A minibinder against a fungal thioesterase domain

We begin with a binder of 68 residues, a four-stranded sheet followed by a helix, set against a thioesterase domain-containing protein from Leotiomycetes. The structures are computed rather than measured, and every verdict on binding is a prediction drawn from a modeled interface.

Here is the target: MPASQPPDDLVHFRAIPWCAELLSSPEYVLTSTFSRHPKPRNEDSLFAHTLNSAHTIPHIQSLYRRPTPPETFVSELLTLVTLSTGLNGGPDALHGGIIATLMDDVKGLLLTVNTTDAGEPLSASAVTARMEVRFERRVPTPGTYVVGARCTRREGRKIWLEGWIMDGEGRRCASSESLWVFVKARL

And here is the starting binder: SDYRVVGVFVFKFPDGSYIVLVIVEFGGEKYYYIKVFDKNDDLKNEFFFDSEKDALDRLEFLLRRLRR

Modelled complex:
Amino acid sequence: MPASQPPDDLVHFRAIPWCAELLSSPEYVLTSTFSRHPKPRNEDSLFAHTLNSAHTIPHIQSLYRRPTPPETFVSELLTLVTLSTGLNGGPDALHGGIIATLMDDVKGLLLTVNTTDAGEPLSASAVTARMEVRFERRVPTPGTYVVGARCTRREGRKIWLEGWIMDGEGRRCASSESLWVFVKARL
Amino acid sequence: SDYRVVGVFVFKFPDGSYIVLVIVEFGGEKYYYIKVFDKNDDLKNEFFFDSEKDALDRLEFLLRRLRR
Repeated sequence: MPASQPPDDLVHFRAIPWCAELLSSPEYVLTSTFSRHPKPRNEDSLFAHTLNSAHTIPHIQSLYRRPTPPETFVSELLTLVTLSTGLNGGPDALHGGIIATLMDDVKGLLLTVNTTDAGEPLSASAVTARMEVRFERRVPTPGTYVVGARCTRREGRKIWLEGWIMDGEGRRCASSESLWVFVKARL
Repeated sequence: SDYRVVGVFVFKFPDGSYIVLVIVEFGGEKYYYIKVFDKNDDLKNEFFFDSEKDALDRLEFLLRRLRR
């Protein structure tokens, strides 16, 4: 069985005033950043191994918007990230590919906190069909940011997700729109 | 701060899958992990809370199929 991890990422972000304010909001519920957990067959190795170091993403913490009863579907998830210079594209700035990767990961995490009746994450049966990314403001490194995802529409086997990256001053650095499609294999 | 597991609870389903609630103490505070495993012991999902109420609410939701 995978071992439990200490909450040292939570300690890290609680020491940053704007992050502590977000983390204390009754509007949001803390959750695991499941893409950071090692899995069989190298599933999630990008976030669990490759981008999991002092030089890349040393700290990460997720939280989701509390659904209003009787609704159980979680429509928004946020992930706090501290980003280091191993992720640079240009000088002192986060690589555009990593900007896209962060928003795609958070969209997947949003689907992960939503489960079937059997407890399976919805992300296990969905794939990204299309993703658009808008690069709106430079993302300096090292730095701490919030990456968000929100479900804007669900119809049949299709789910539309938007994503964003914001800095600690509330400035939007990037935005994204994705279409994900649920696929079902008869087994 | 010292990390200490202070509780482990396992909830098994007839199909061989199970849920584990792990309660830890870290820095004088309690934290709650809910781990969802399939019958092959593969971790399928995980949730993390700093609130007992939020953890128990999630656990109750995940356990609802035992009442069917």

The binder's fourth strand runs alongside target residues V29 to S32, with a backbone hydrogen bond between binder F48 and target T31. Aromatic side chains on the sheet cradle the target's proline-rich N-terminal stretch, while the helix reaches target Y64, T72 and A118. This design is our first template, and each trial modifies the best design so far. Swaps always name binder residues, and the partners they touch belong to the target.

The first trial is K35H+F47V+D54R. K35 grazes P2 to S4, F47 rests on V113, and D54 touches V29 and forms a salt bridge with R66. According to the prediction, the variant binds far worse than the template. It has no reliable placement, so we can only infer causes: valine shortens a hydrophobic contact, and arginine puts a positive charge beside R66.

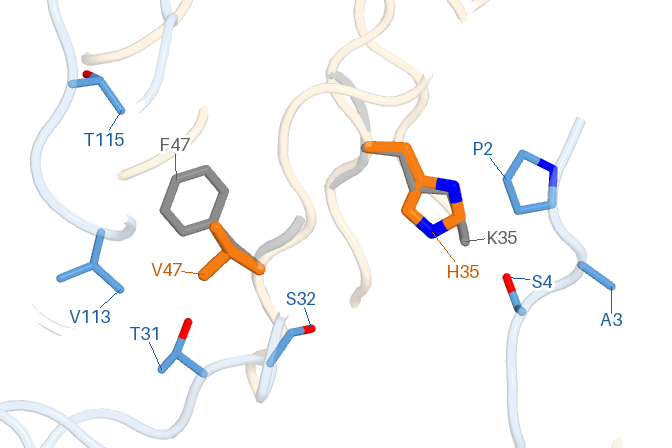
K35H and F47V laid onto the earlier pose near target S4 and V113, with old side chains gray, new ones orange and target residues blue. Each close-up shows one of several predicted models, with close polar atoms joined by dashes; the discussion ignores those that don't recur across predictions.

Next is F47Y+F49M+R65K+R68F. The phenylalanines sit against V113 and V29, R65 hydrogen-bonds to the backbone of A118, and R68 brushes D117. In the model, these swaps appear to compromise binding severely. The docking is again uncertain. Perhaps position 47 has no room for a hydroxyl, but any of the four could be responsible.

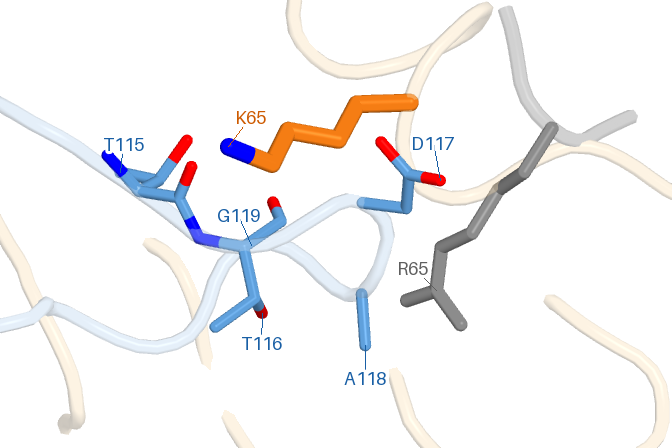
R65K laid onto the earlier pose beside target T115 to G119.

Now take D38N+K44R+F61L. D38 has no lasting partner, K44 skims F34, E120 and P121, and F61 leans on T72. Introduced together, the swaps give an improved predicted affinity. R44 now lies against E120 and forms a salt bridge, L61 keeps T72, and N38 stays free. Arginine's reach to the acid is the likeliest explanation, and this becomes the template.

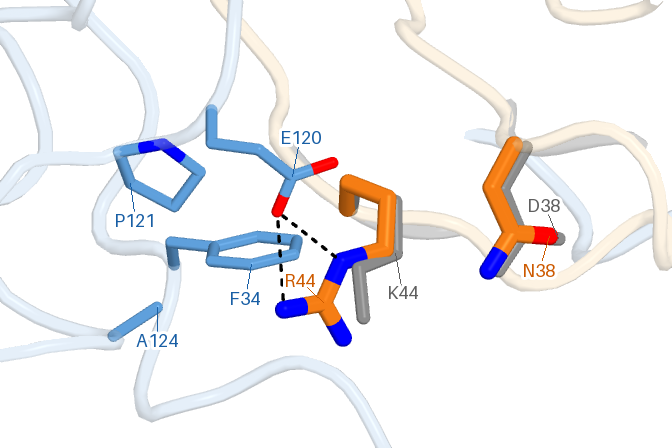
K44R and D38N, with target F34, E120 and P121.

On that template we try Y33L+L43V+R44E+F49W. Y33 touches S4 and hydrogen-bonds to the Q5 backbone, L43 meets F34, R44 pairs with E120, and F49 covers V29. The variant shows greatly reduced binding in the prediction. No convincing complex emerges. Leucine cannot make the tyrosine's hydrogen bond, and glutamate would face another acid, so there are several plausible causes.

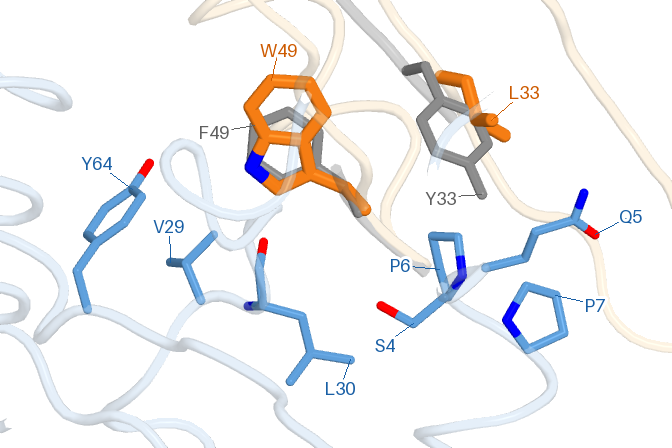
F49W and Y33L, with target S4 to P7, V29 and L30.

Then comes L43M+F49I+R65K+L66M. L43 lies on F34, F49 on V29 and R65 on A118, while L66 has no regular partner. With these swaps, predicted affinity will probably increase. M43 reaches H37 as well as F34, and M66 settles on A118 and G119. K65 shifts to a salt bridge with D117 and a hydrogen bond to the T115 backbone, while I49 only grazes L30. The longer methionines and the new charge pair may share the credit. We carry all four forward.

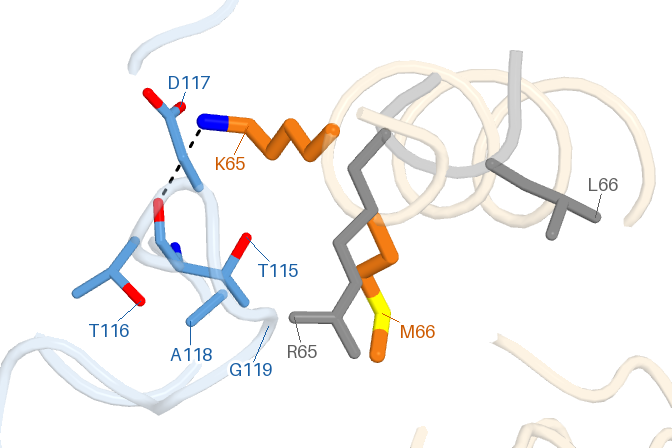
R65K and L66M along the target loop from T115 to G119.

Consider I49L+R58E+K65R+R68Q. I49 is lightly in touch with L30, R58 hydrogen-bonds to Y64 and the V113 backbone, K65 holds T115 and D117, and R68 skirts D117 and A118. The computed flag here is a possible affinity loss. E58 keeps Y64 but loses V113. R65 hydrogen-bonds to T72 and T115 but gives up D117, and M66 leaves A118. A looser hold by the helix could explain the drop.

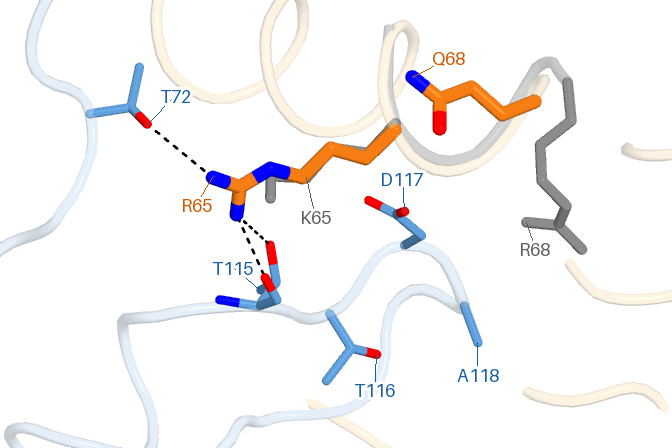
K65R and R68Q near target T72, T115 and D117.

We move to Y31F+D42I+F48M+E60N. Y31 sits on P7 and L10 and hydrogen-bonds to R14, and D42 just reaches P40. F48 spans P7, L10, L30, S32 and Q61, while E60 has no stable partner. By the prediction, this variant binds better than the template. F31 keeps P7 and L10, and R14 gains a salt bridge with binder E29. I42 rests on P40, and M48 lets go of L10 and Q61 but preserves the backbone pairing. Binder K35 also engages S4, though R58 loses Y64. The gain may come from the nonpolar contact on proline and the new charge pair. This is our new template.

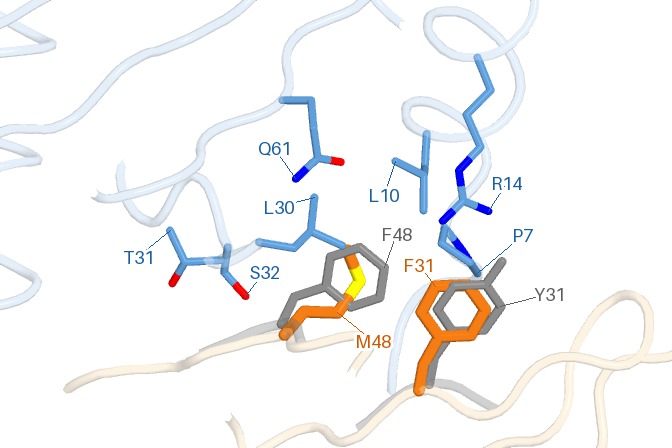
F48M and Y31F, with target P7, L10, R14 and L30 to S32.

The next trial is F26H+R44Y+L62M. F26 covers P6, P7 and V11, R44 pairs with E120, and L62 touches T115. The swaps appear to weaken modeled binding. H26 retains only P7. Y44 lies against E120 and P121 without a salt bridge, and M62 adds G119. The extra packing apparently cannot repay the lost charge pair and hydrophobic cover.

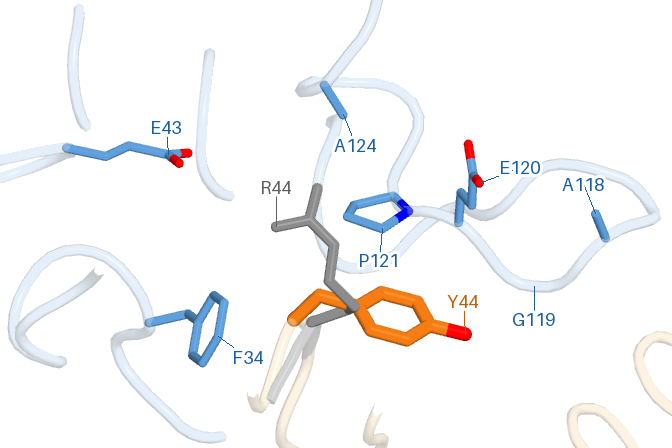
R44Y among target F34, E120 and P121.

With F26M+F31H+F47L we change the rings that meet P6, P7 and V11, then P7 and L10, and then V113. The resulting predicted affinity is badly compromised. The model cannot settle on an arrangement. These nonpolar patches may need broad hydrophobic rings, although we cannot separate the three swaps.

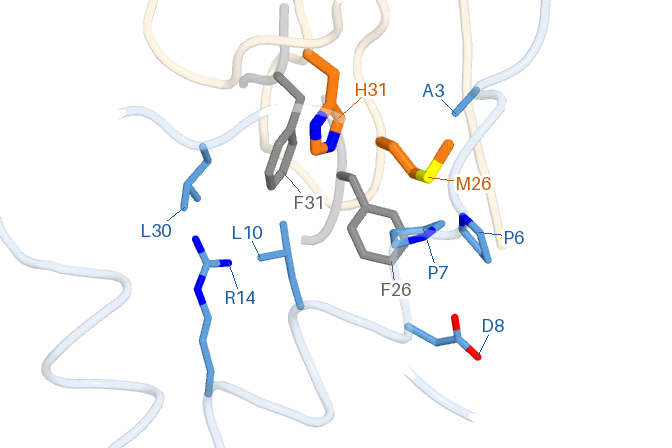
F26M and F31H around target P6, P7 and L10.

Now we have F31W+F37I+I42V, at positions that touch P7 and L10, P2, and P40 respectively. The variant shows sharply reduced computed binding. Yet all those contacts survive, and W31 adds L30. Elsewhere, binder F26 loses V11 and M48 loses L30, while R44 and K65 gain salt bridges. Tryptophan may crowd its neighbors, but the contacts do not explain a loss this large.

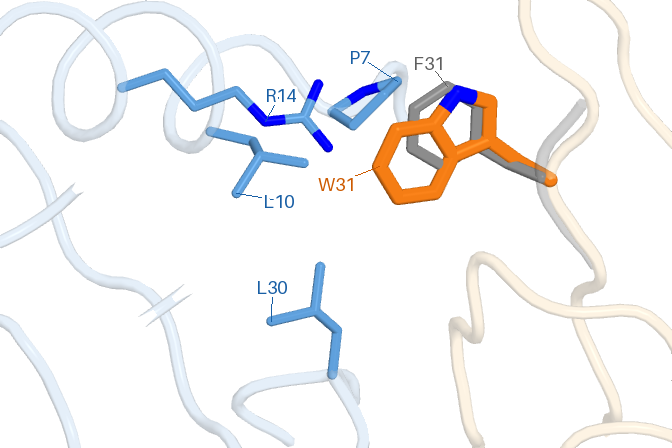
W31 from the F31W swap, beside target P7, L10 and L30.

We turn to Y3E+I42D+M48L+K65R. Y3 lies on S4 and P6 and hydrogen-bonds to the S4 backbone, and I42 covers P40. M48 touches P7, L30 and S32, and K65 meets T115 and D117. Here predicted affinity will probably decrease. E3 touches only P7, and D42 hardly reaches P40. L48 keeps the backbone pairing but trades P7 and L30 for P6, while R65 adds hydrogen bonds. Binder F31 and Y33 also lose packing, which suggests a weaker grip on the target's N-terminal stretch.

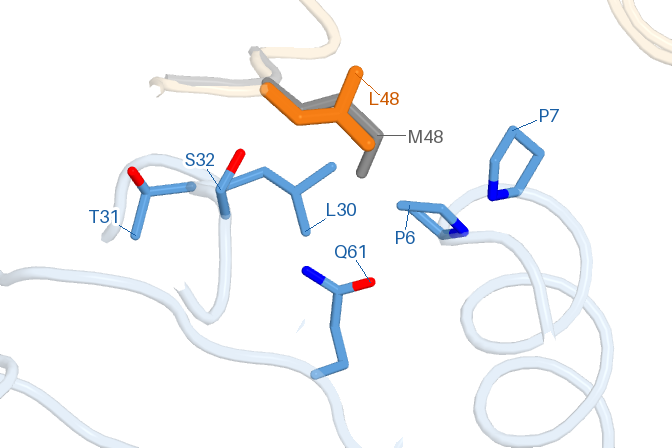
M48L with target P6, P7 and L30 to S32.

Take E46D+F47M+D54Y+M66L. E46 hydrogen-bonds to S32 and lies against F34, F47 meets V113, D54 meets V29 and R66, and M66 covers A118 and G119. The prediction flags a possible large affinity loss. There is no trustworthy complex to inspect. Aspartate may fall short of S32, and tyrosine cannot supply a negative charge for R66.

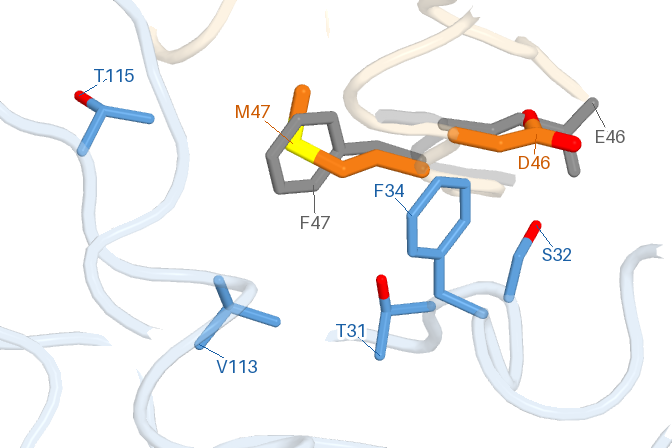
E46D and F47M near target S32, F34 and V113.

Next comes F26H+E29Y+R58P. F26 is on P6, P7 and V11, E29 pairs with R14, and R58 hydrogen-bonds to the V113 backbone. The prediction has this variant binding far worse than the template. H26 again keeps only P7, Y29 finds no steady partner, and P58 merely brushes Y64. Beyond those losses, a proline inside the helix probably distorts it.

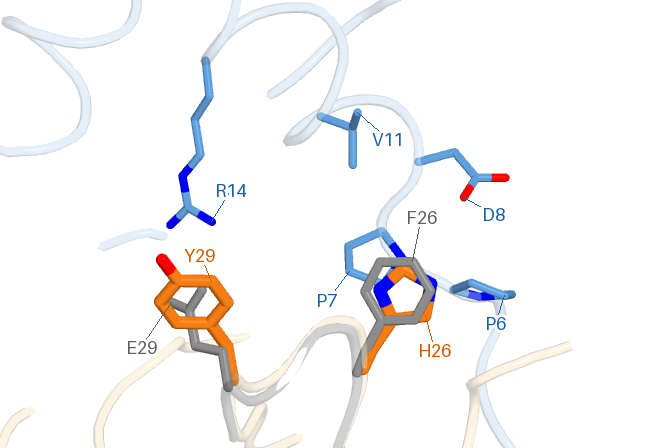
F26H and E29Y, with target P6, P7, V11 and R14.

Then we try E46K+D54S+R58I+L61I. The original residues hold S32 and F34, V29 and R66, the V113 backbone, and T72, in that order. In the calculation, the swaps appear to damage binding heavily. The binder's position is left unresolved. Serine gives up the charge pair, isoleucine's side chain cannot hydrogen-bond, and lysine may not suit the site beside S32.

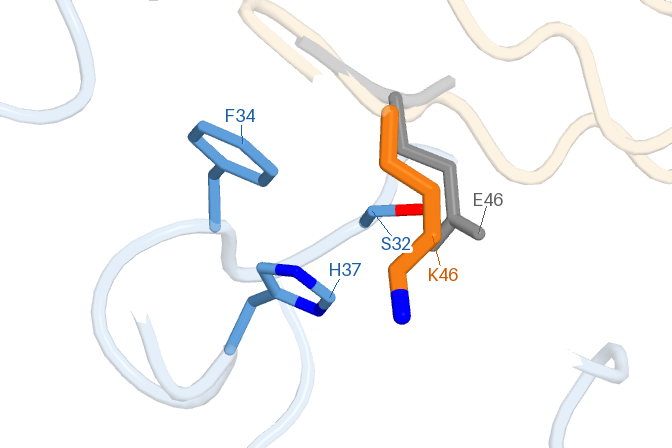
E46K laid onto the earlier pose near target S32, F34 and H37.

Now consider Y3F+F26L+D54Q. Y3 holds S4 and P6, F26 holds P6, P7 and V11, and D54 holds V29 and R66. Together they give a lower predicted affinity. F3 has no lasting contact, which suggests that the hydroxyl anchors the tyrosine. L26 keeps only P7, as histidine did, and Q54 keeps V29 without the salt bridge. Each loss could contribute.

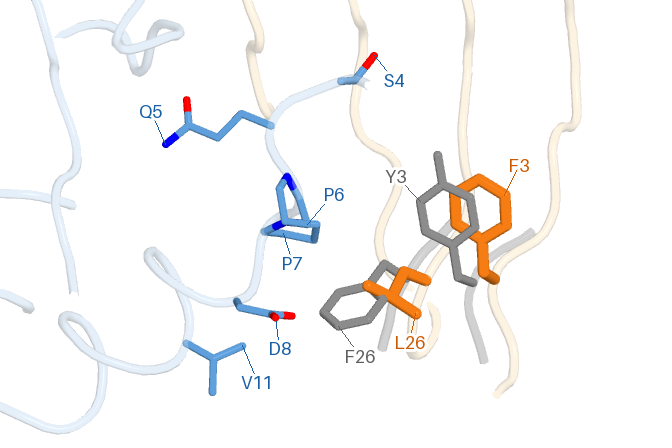
F26L and Y3F along target S4 to V11.

We come to E46D+I49K+D50E. E46 engages S32 and F34, I49 rests on V29 in this template, and D50 touches L30 and pairs with R14. The variant shows much reduced binding in the model. Its docking is too uncertain to read. Both acids keep their charge, so their length may matter, or lysine may be unwelcome against V29.

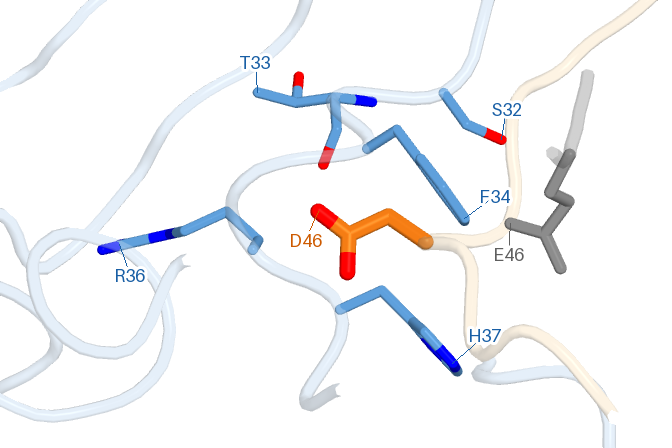
E46D laid onto the earlier pose beside target S32, F34 and H37.

Here is Y3L+F31I+Y33T+F47L. Y3 and Y33 hydrogen-bond to the backbone at S4 and Q5, F31 covers P7 and L10, and F47 covers V113. With these swaps, predicted affinity will probably fall steeply. No dependable placement remains. Smaller side chains likely strip away both hydrophobic cover and the reach needed for those hydrogen bonds.

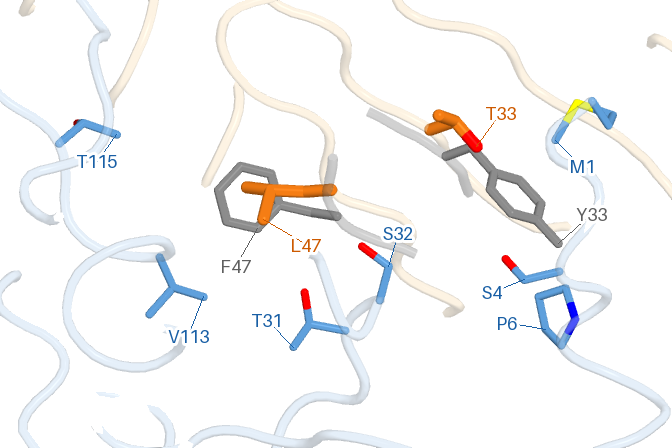
F47L and Y33T, with target S4, P6 and V113.

The best design is therefore the template from the seventh trial, which combines D38N+K44R+F61L, L43M+F49I+R65K+L66M and Y31F+D42I+F48M+E60N. It is predicted to bind far better than the start, and its modeled interface is confident.

Its sequence is: SDYRVVGVFVFKFPDGSYIVLVIVEFGGEKFYYIKVFNKNDIMRNEFMIDSEKDALDRLNLLLRKMRR

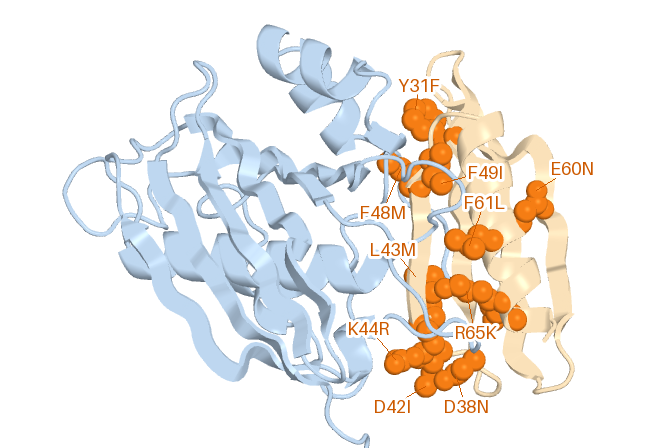
The whole final complex, with the target pale blue, the binder pale orange and side chains that differ from the start as orange spheres.

So what does this target want? No swap is tested alone, so we are reading patterns. The predictions favor an edge strand paired with target T31 and S32, carrying binder E46 for S32 and F34, F47 for V113 and M48 for P7 and L30. Every variant that changes position 46 or 47 loses its defined placement. For the target's N-terminal stretch, they favor phenylalanines at binder 26 and 31 and hydrogen-bonding tyrosines at 3 and 33.

Around that core, they favor matched charges: binder E29 and D50 for target R14, D54 for R66, and R44 for E120. On the helix, R58 and K65 supply hydrogen bonds to the target's backbone. Nonpolar side chains suit the rim, with binder I42 on P40, M43 on F34 and H37, and M66 on A118 and G119. The predictions argue against shrinking the core rings at 26, 31 and 47, enlarging 31 to tryptophan, removing or reversing the paired charges, and putting proline in the helix.